# Side-chain requirements of a minibinder against a bacterial mobilization protein

The surface that the binder covers on this bacterial mobilization protein is long and mostly helical, with aliphatic and aromatic side chains interspersed among charged and polar ones. The 94-residue minibinder lies against it mainly through its first and third helices. All structures here are modeled, and every statement about binding is a prediction from a computed interface score, not a measurement.

Target sequence: MKKSEKELRKHFVKTRMNDDEVNQLLKLQQRTTEKDTSSYLRKVALQKPVTIKYRNESADDFLLDMLNLKKELNAIGNNFNQAVHKLHLLDKIPEFRIWVNQYDGLQKVLISKVEEIKLRMNQLYDQWLQK

Starting design: ESEEEAIQDAIDEKELKDLFRRAIETMDAALAQEGQTPEEKRELESVIDQARALAERNPKLAEKALALASILEETIKVWENIGEYNAIIEEMSQ

Predicted starting complex, target first:
């Protein structure tokens, strides 16, 4: 890593943020191609262009939302499927109760994700009806 | 010619909207009872098949139609796993 003296960043600029403000900042950064927060802040503060991941080649918010939700559902579903397979192998009552307590929460998370998917599908359908 | 294509695109888009409506209604029913009936599974499978056929007929709608088919396939798998889990729990509780 070589930097000329002219290109070295010698000065710190800092501000304080509460938890909500930090969370909002990180969400805004995640939409972009900026990998670190310092670089993101510098570009925004200097009014330099920031590349949005979503807008490089995609023109359809729906397809990105559905892809992300599908990936989440698949990941959680795979964890739950592994739990179901393990239950097939258990034949001891004490171990069975421990596993049931652990995996009942995953079932509720899966149902919640299916509901989230349905809500996002309904948003698109509502947009089509207004046209 | 170009007017005929626009009319067919409108027909195909209405078909896709109807597939979304059918899927949403079926998913609502399964969510309300926290379980998917065999009838609901068959309805989603029908929607999946029709969405894939639409994607082949109209490339302009293919991305949306295939996204719908893909997410519904995952939804069916989730309900099947939940059903299997619940069946095991019930059997071992007797």
């Amino acid at each position: 890593m070589k930097k000329s003296e002219k290109e070295l960043r010698k000065h710190f600029v800092k501000t304080r943020m509460n938890d909500d403000e930090v969370n909002q900042l990180l969400k805004l950064q995640q939409r972009t191609t900026e990998k670190d927060t310092s670089s993101y802040l510098r570009k925004v503060a200097l009014q330099k262009p920031v590349t949005i991941k979503y807008r490089n080649e995609s023109a359809d918010d729906f397809l990105l939302d559905m892809l992300n939700l599908k990936k989440e559902l698949n990941a959680i579903g795979n964890n739950f499927n592994q739990a179901v397979h393990k239950l097939h192998l258990l034949d001891k009552i004490p171990e069975f109760r421990i596993w049931v307590n652990q995996y009942d929460g995953l079932q509720k998370v899966l149902i919640s994700k299916v509901e989230e998917i349905k809500l996002r599908m309904n948003q698109l359908y509502d947009q089509w009806l207004q046209k | 010619e170009s007017e005929e294509e626009a009319i067919q695109d409108a027909i195909d888009e209405k078909e896709l909207k109807d597939l979304f409506r059918r899927a949403i209604e079926t998913m609502d029913a399964a969510l309300a009872q926290e379980g998917q009936t065999p009838e609901e599974k068959r309805e989603l499978e029908s929607v999946i098949d029709q969405a894939r056929a639409l994607a082949e007929r109209n490339p302009k709608l293919a991305e949306k139609a295939l996204a719908l088919a893909s997410i519904l396939e995952e939804t069916i798998k989730v309900w099947e796993n939940i059903g299997e889990y619940n069946a095991i729990i019930e059997e071992m509780s007797q």

Each trial makes one or two swaps in the parent, meaning the best design so far. Swaps are carried forward only when the variant outperforms that parent in silico.

## The helix 1 face and the C-terminal half of helix 3

Trial 1 makes I82W in helix 3, where the isoleucine rests against target Q107 and I111. The variant underperforms in silico. It cannot be placed reliably on the target, so no contacts are available to explain the loss.

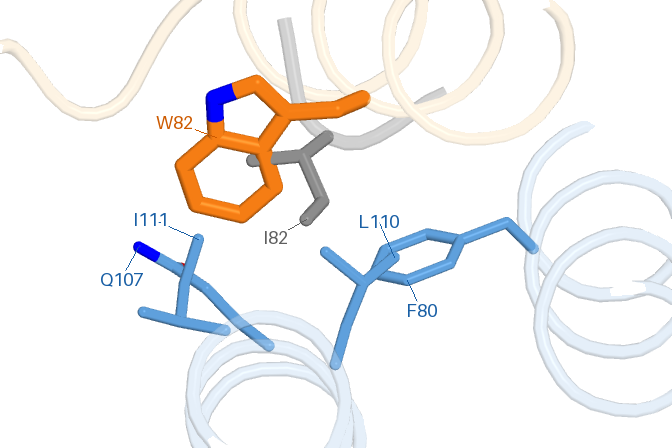
I82W near target F80, Q107, L110 and I111, with the old side chain gray, the new one orange and target residues blue. The close-ups each come from a single predicted structure, whose polar contacts are dashed; a bond that most other predictions lack is treated as absent in the text.

Trial 2, K17D/N81P, replaces a helix 1 lysine touching target W128 and a helix 3 asparagine touching target F80 and N81. Predicted affinity is lower. The aspartate meets target Y125 instead, while the proline keeps both neighbors. Proline may strain the helix, although the charge reversal could also contribute.

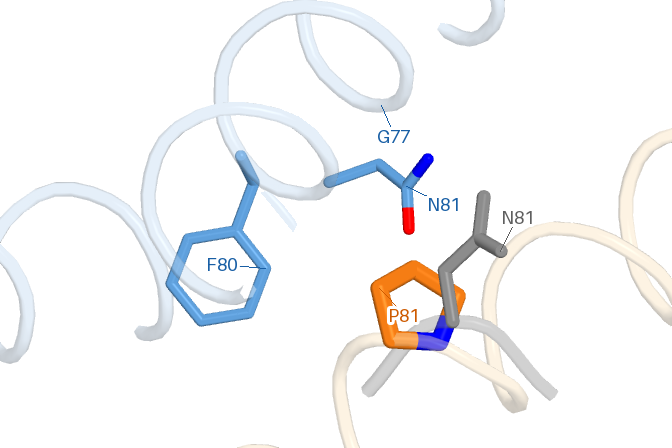
N81P beside target G77, F80 and N81, with the old binder laid onto the new pose.

In trial 3, K17R/M92V alters that lysine and a methionine contacting target F96 from the end of helix 3. The score is essentially unchanged. Both replacements keep the same partners, suggesting that a smaller hydrophobic group can stand in for the methionine.

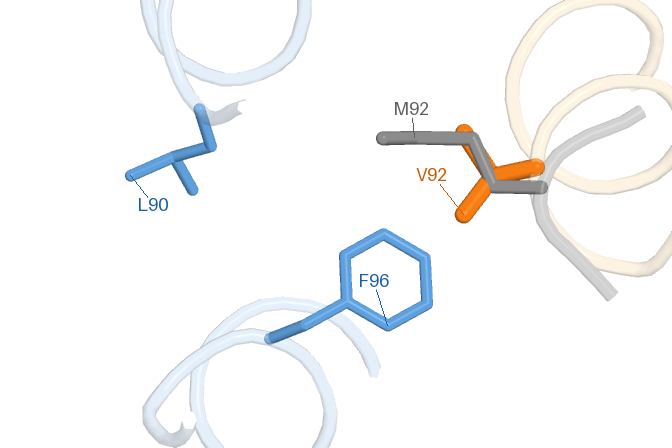
M92V beside target L90 and F96.

Trial 4, A23E, changes a helix 1 alanine that only grazes target M121. The variant is predicted to bind far more weakly and yields no trustworthy complex. A larger, charged side chain probably fits poorly beside this nonpolar residue.

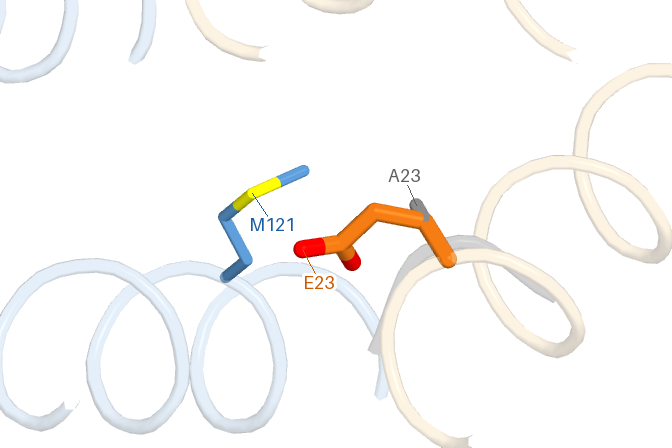
A23E next to target M121.

Trial 5 introduces D28Y/I82N. The helix 1 aspartate forms a salt bridge with target K118, and the isoleucine meets target Q107 and I111. The pair is far inferior by the score, and its placement is uncertain. Losing the salt bridge is a plausible cause, but neither swap is isolated.

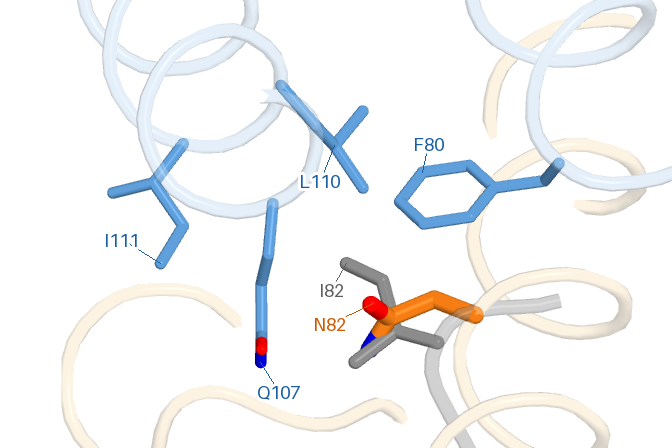
I82N among target F80, Q107, L110 and I111.

In trial 6, L31H/I88H replaces a helix 1 leucine lying against target V114, E115 and K118 and a helix 3 isoleucine against target L87 and H88. Binding is predicted to be weaker. Binder H31 retains only target E115, and binder H88 trades target L87 for V84. Polar rings seem to cover these patches less well than aliphatic chains.

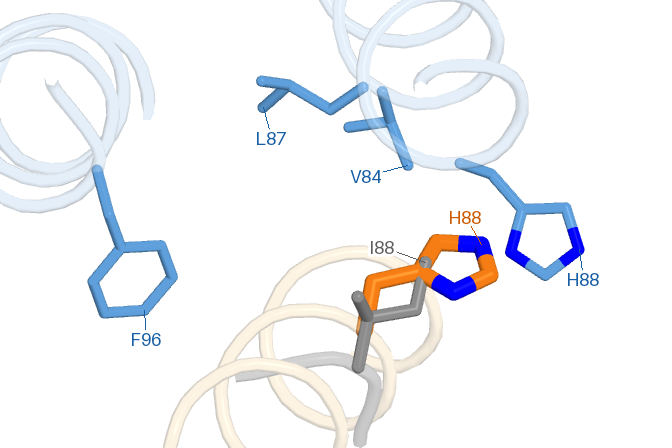
I88H with target V84, L87, H88 and F96.

Trial 7, I24Q/Y85L, changes a helix 1 isoleucine set among target K118, M121, N122 and Y125 and a helix 3 tyrosine spanning target F80, V84, L87 and Q107. Predicted affinity is much lower, and no dependable binding mode emerges. Added polarity at the first site or loss of the ring at the second could be responsible.

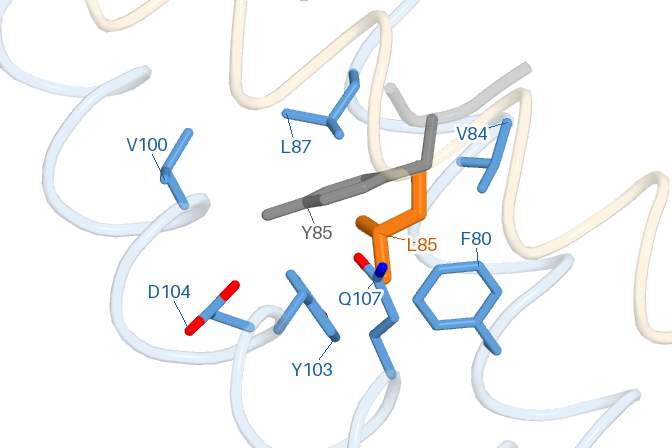
Y85L near target F80, V84, L87 and Q107, with the variant laid onto the earlier design's pose.

## The two ends of helix 3 and the target loops

Trial 8 makes I89V/M92R near the binder's C terminus, where both original residues touch target F96 and the isoleucine also reaches V100. The variant outperforms the parent in silico and replaces it. Both new residues contact target F96, and the arginine hydrogen-bonds to the backbone of target L90. Binder Y85 and N86 also gain hydrogen bonds, to target D104 and Q107 respectively. Arginine plausibly suits the free carbonyls of a loop, though the valine may share the credit.

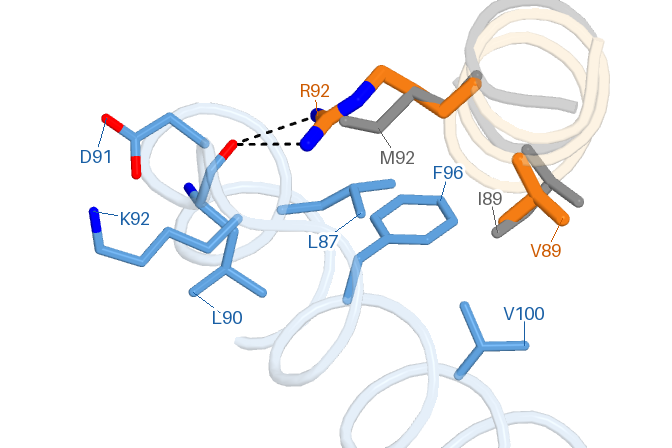
I89V/M92R beside target L87, L90, F96 and V100.

Trial 9, K64L/N81A, replaces a lysine touching target L63 early in helix 3 and the asparagine against target F80 and N81. This design is predicted to bind more tightly and becomes the parent. The leucine nestles among target Y54, A59, F62 and L63, the alanine keeps target F80, and binder K60 and L61 reach target loop residues T51 and Y54. Better hydrophobic packing is a likely explanation, although the alanine may also stabilize the helix.

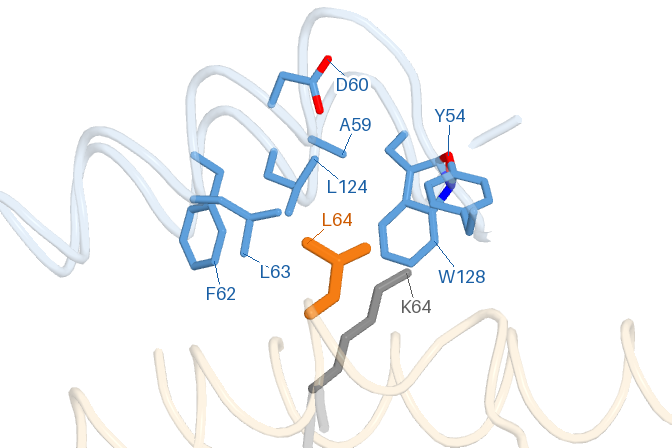
K64L among target Y54, A59, F62 and L63.

In trial 10, F20D/V89W changes a helix 1 phenylalanine seated against target F62, M121 and L124 and the valine beside target F96. The variant underperforms severely in silico. The tryptophan adds target V100, but the aspartate merely brushes target M121 and Y125, and binder Y85 loses hydrogen bonds. Putting a charge into a hydrophobic cluster is probably the larger cost.

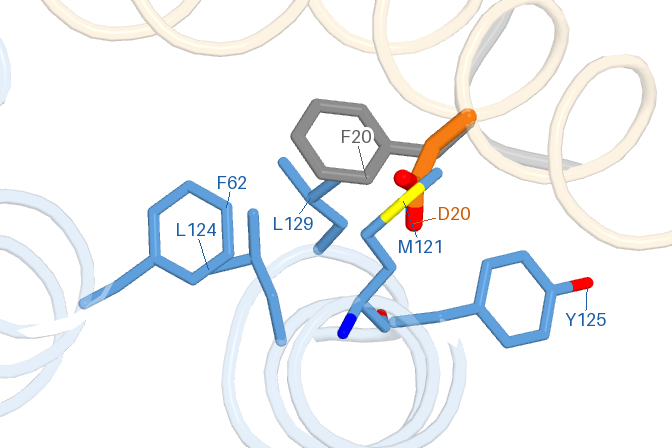
F20D facing target F62, M121, L124 and Y125.

Trial 11 makes K60L/L61I at the start of helix 3. The lysine touches target T51 and shares a backbone hydrogen bond with target Y54, which the leucine also contacts. Predicted affinity is about the same. Binder L60 keeps target T51, I61 has no persistent partner, and binder E63 loses its salt bridge to target K53. These peripheral contacts may contribute little.

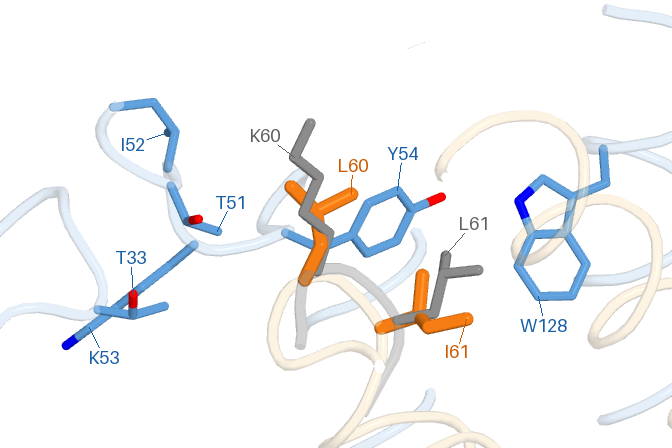
K60L/L61I alongside target T51, K53 and Y54.

## Along helix 3 and the neighboring helix 1

Trial 12, E74N/Y85L, alters a mid-helix glutamate against target K70 and the tyrosine, which now touches target F80, V84, L87 and Y103 and hydrogen-bonds to D104 and the V100 backbone. The variant is predicted to bind much more weakly, with no reliable docking geometry. Y85L has now accompanied two large losses, suggesting that leucine cannot replace the ring and its hydroxyl.

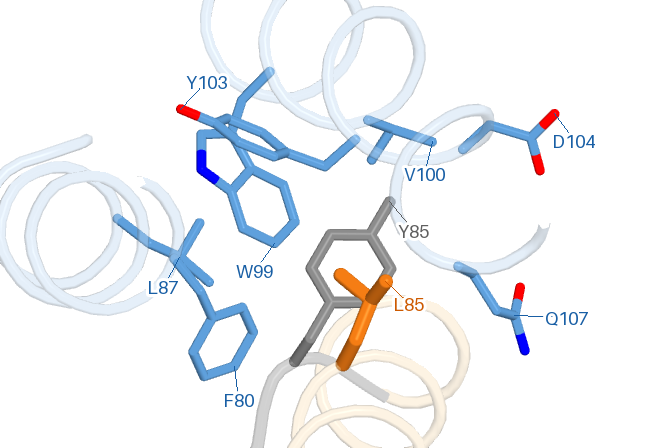
Y85L among target F80, L87, V100, Y103 and D104.

Trial 13 makes L64I, exchanging the leucine amid target Y54, A59, F62 and L63 for its isomer. The result is level with the parent in silico. Isoleucine contacts target A59, F62 and W128, so this patch appears to accept different hydrophobic shapes.

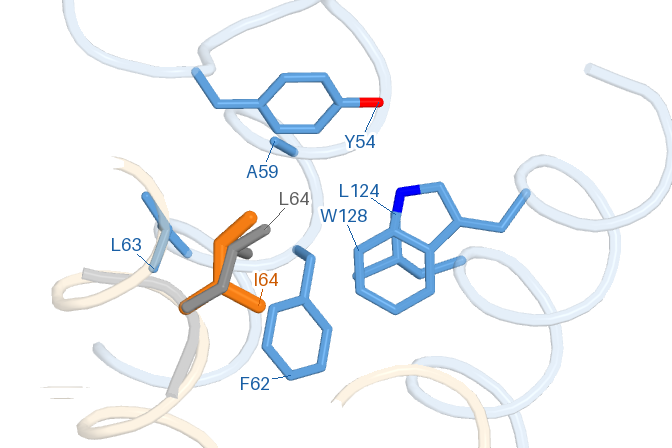
L64I near target A59, F62, L63 and W128.

Trial 14, L64F/I82G, changes the same leucine and the isoleucine now touching target F80, Q107 and I111. The score hardly moves. The phenylalanine meets target A59, F62, L63 and L124, while the glycine only skims target F80. Either the isoleucine is dispensable here or gains elsewhere, such as binder L31 reaching target I111, offset its removal.

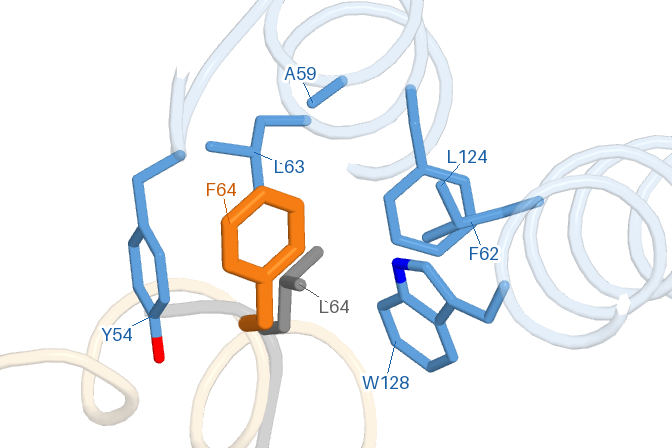
L64F with target A59, F62, L63 and L124.

In trial 15, K17D/R92A replaces a lysine in marginal contact with target Y125 and the arginine that touches target F96 and hydrogen-bonds to the target backbone at L87, H88 and L90. Predicted affinity is far lower. The aspartate contacts target Y125 and L129, and the alanine keeps F96 without the hydrogen bonds. Their loss is a likely cause, though K17D also figured in an earlier decline.

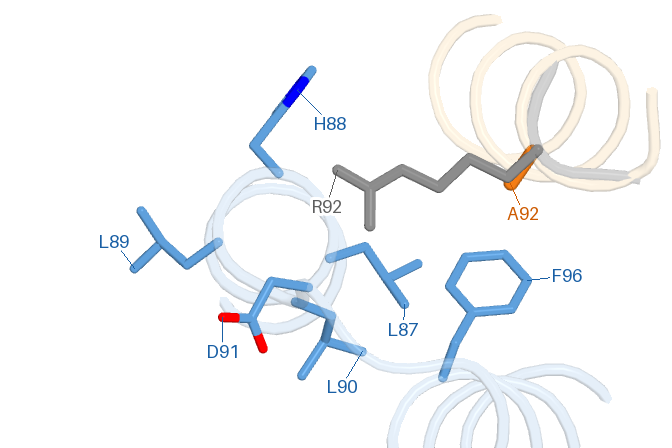
R92A beside target L87, H88, L90 and F96.

Trial 16 applies I82W to the current parent, whose isoleucine contacts target F80, Q107 and I111. The variant is superior by the score and is carried forward. The indole lies against target F80, Q107 and L110, while binder L31 picks up target I111. Because the same swap underperformed in trial 1, its benefit evidently depends on the intervening swaps, which perhaps seat helix 3 so that the ring fits.

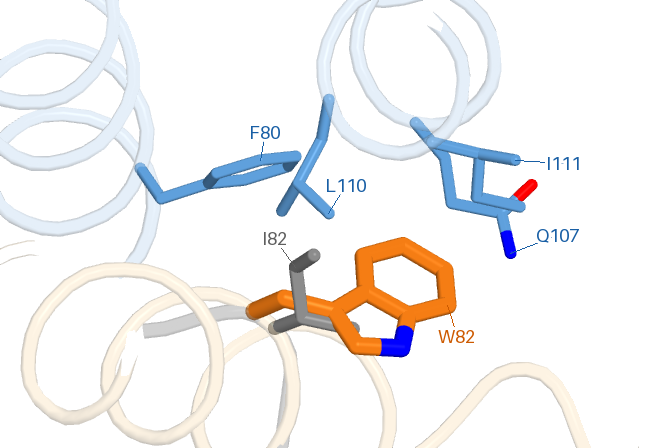
I82W among target F80, Q107, L110 and I111.

Trial 17, S70K/R92A, removes a helix 3 serine hydrogen-bonded to target K70 and the arginine bonded to the target backbone at L87 and L90. The variant underperforms by a wide margin in silico. The new residues touch target K70 and F96 respectively, but make none of those bonds. Repulsion between the lysines may compound the loss of the arginine.

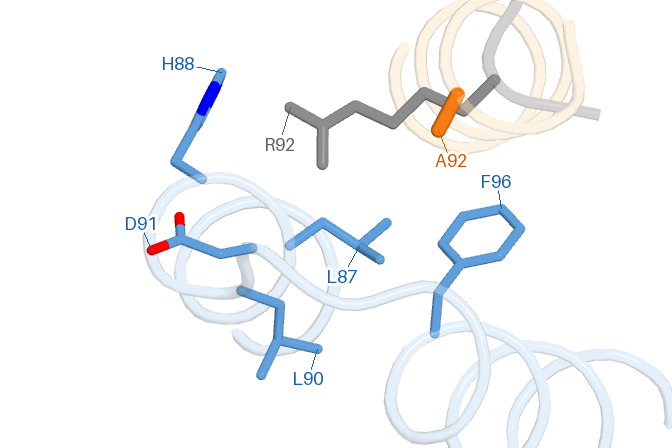
R92A near target L87, L90, D91 and F96.

Trial 18, M27A/R92M, changes a helix 1 methionine against target I117, K118 and M121, along with the same backbone-binding arginine. Much weaker binding is predicted, and the modeled complex is too uncertain to interpret. Lost helix 1 packing and methionine's inability to donate side-chain hydrogen bonds may both matter.

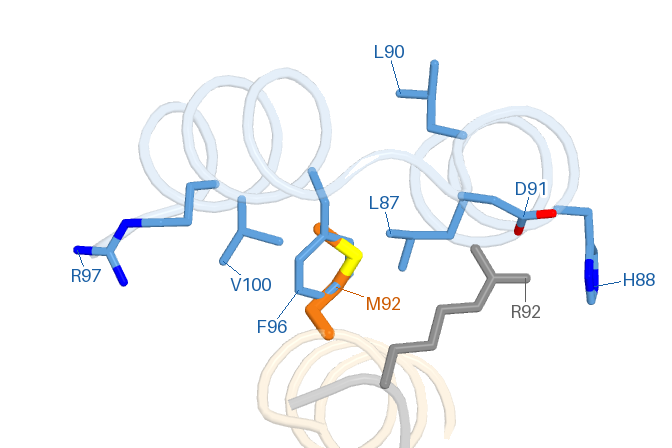
R92M near target L87, L90 and F96, with the variant laid onto the earlier design's pose.

## The interface as a whole

The best design is that of trial 16, which carries K64L/N81A/I82W/I89V/M92R. Its predicted affinity is far higher than that of the starting design, and its interface is modeled with confidence.

Final design: ESEEEAIQDAIDEKELKDLFRRAIETMDAALAQEGQTPEEKRELESVIDQARALAERNPKLAELALALASILEETIKVWEAWGEYNAIVEERSQ

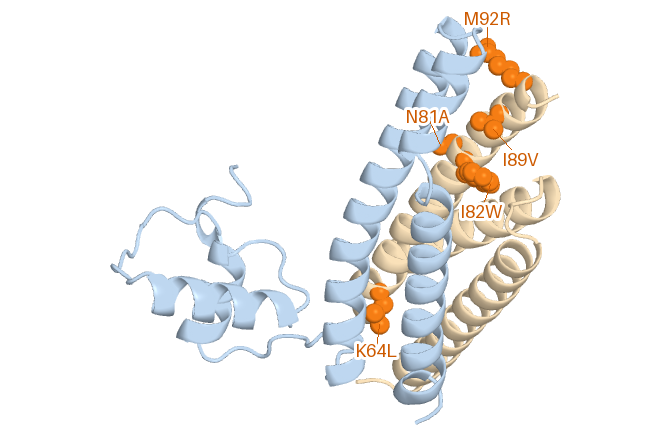
The whole final complex, with the target pale blue, the binder pale orange and side chains that differ from the start as orange spheres.

On binder helix 1, the predictions favor keeping hydrophobic F20, I24, M27 and L31 along the target helix bearing V114, M121 and L124, with binder D28 paired to target K118. Position 23 appears best left small and uncharged.

On helix 3, they favor a hydrophobic residue at 64 facing target F62, with leucine and isoleucine comparable, and an aliphatic residue at 88. They also favor tyrosine at 85 against target F80 and L87, and arginine at 92 to reach the target backbone around L90. Tryptophan at 82 helps in the improved parent but not in the starting design.

The predictions argue against acidic residues at binder positions 20 and 23, polar replacements along the hydrophobic face, proline within helix 3, and giving up Y85 or R92. Most of these preferences are inferred from paired swaps, but together they describe a long nonpolar contact, secured at one end by hydrogen bonds to the target's backbone.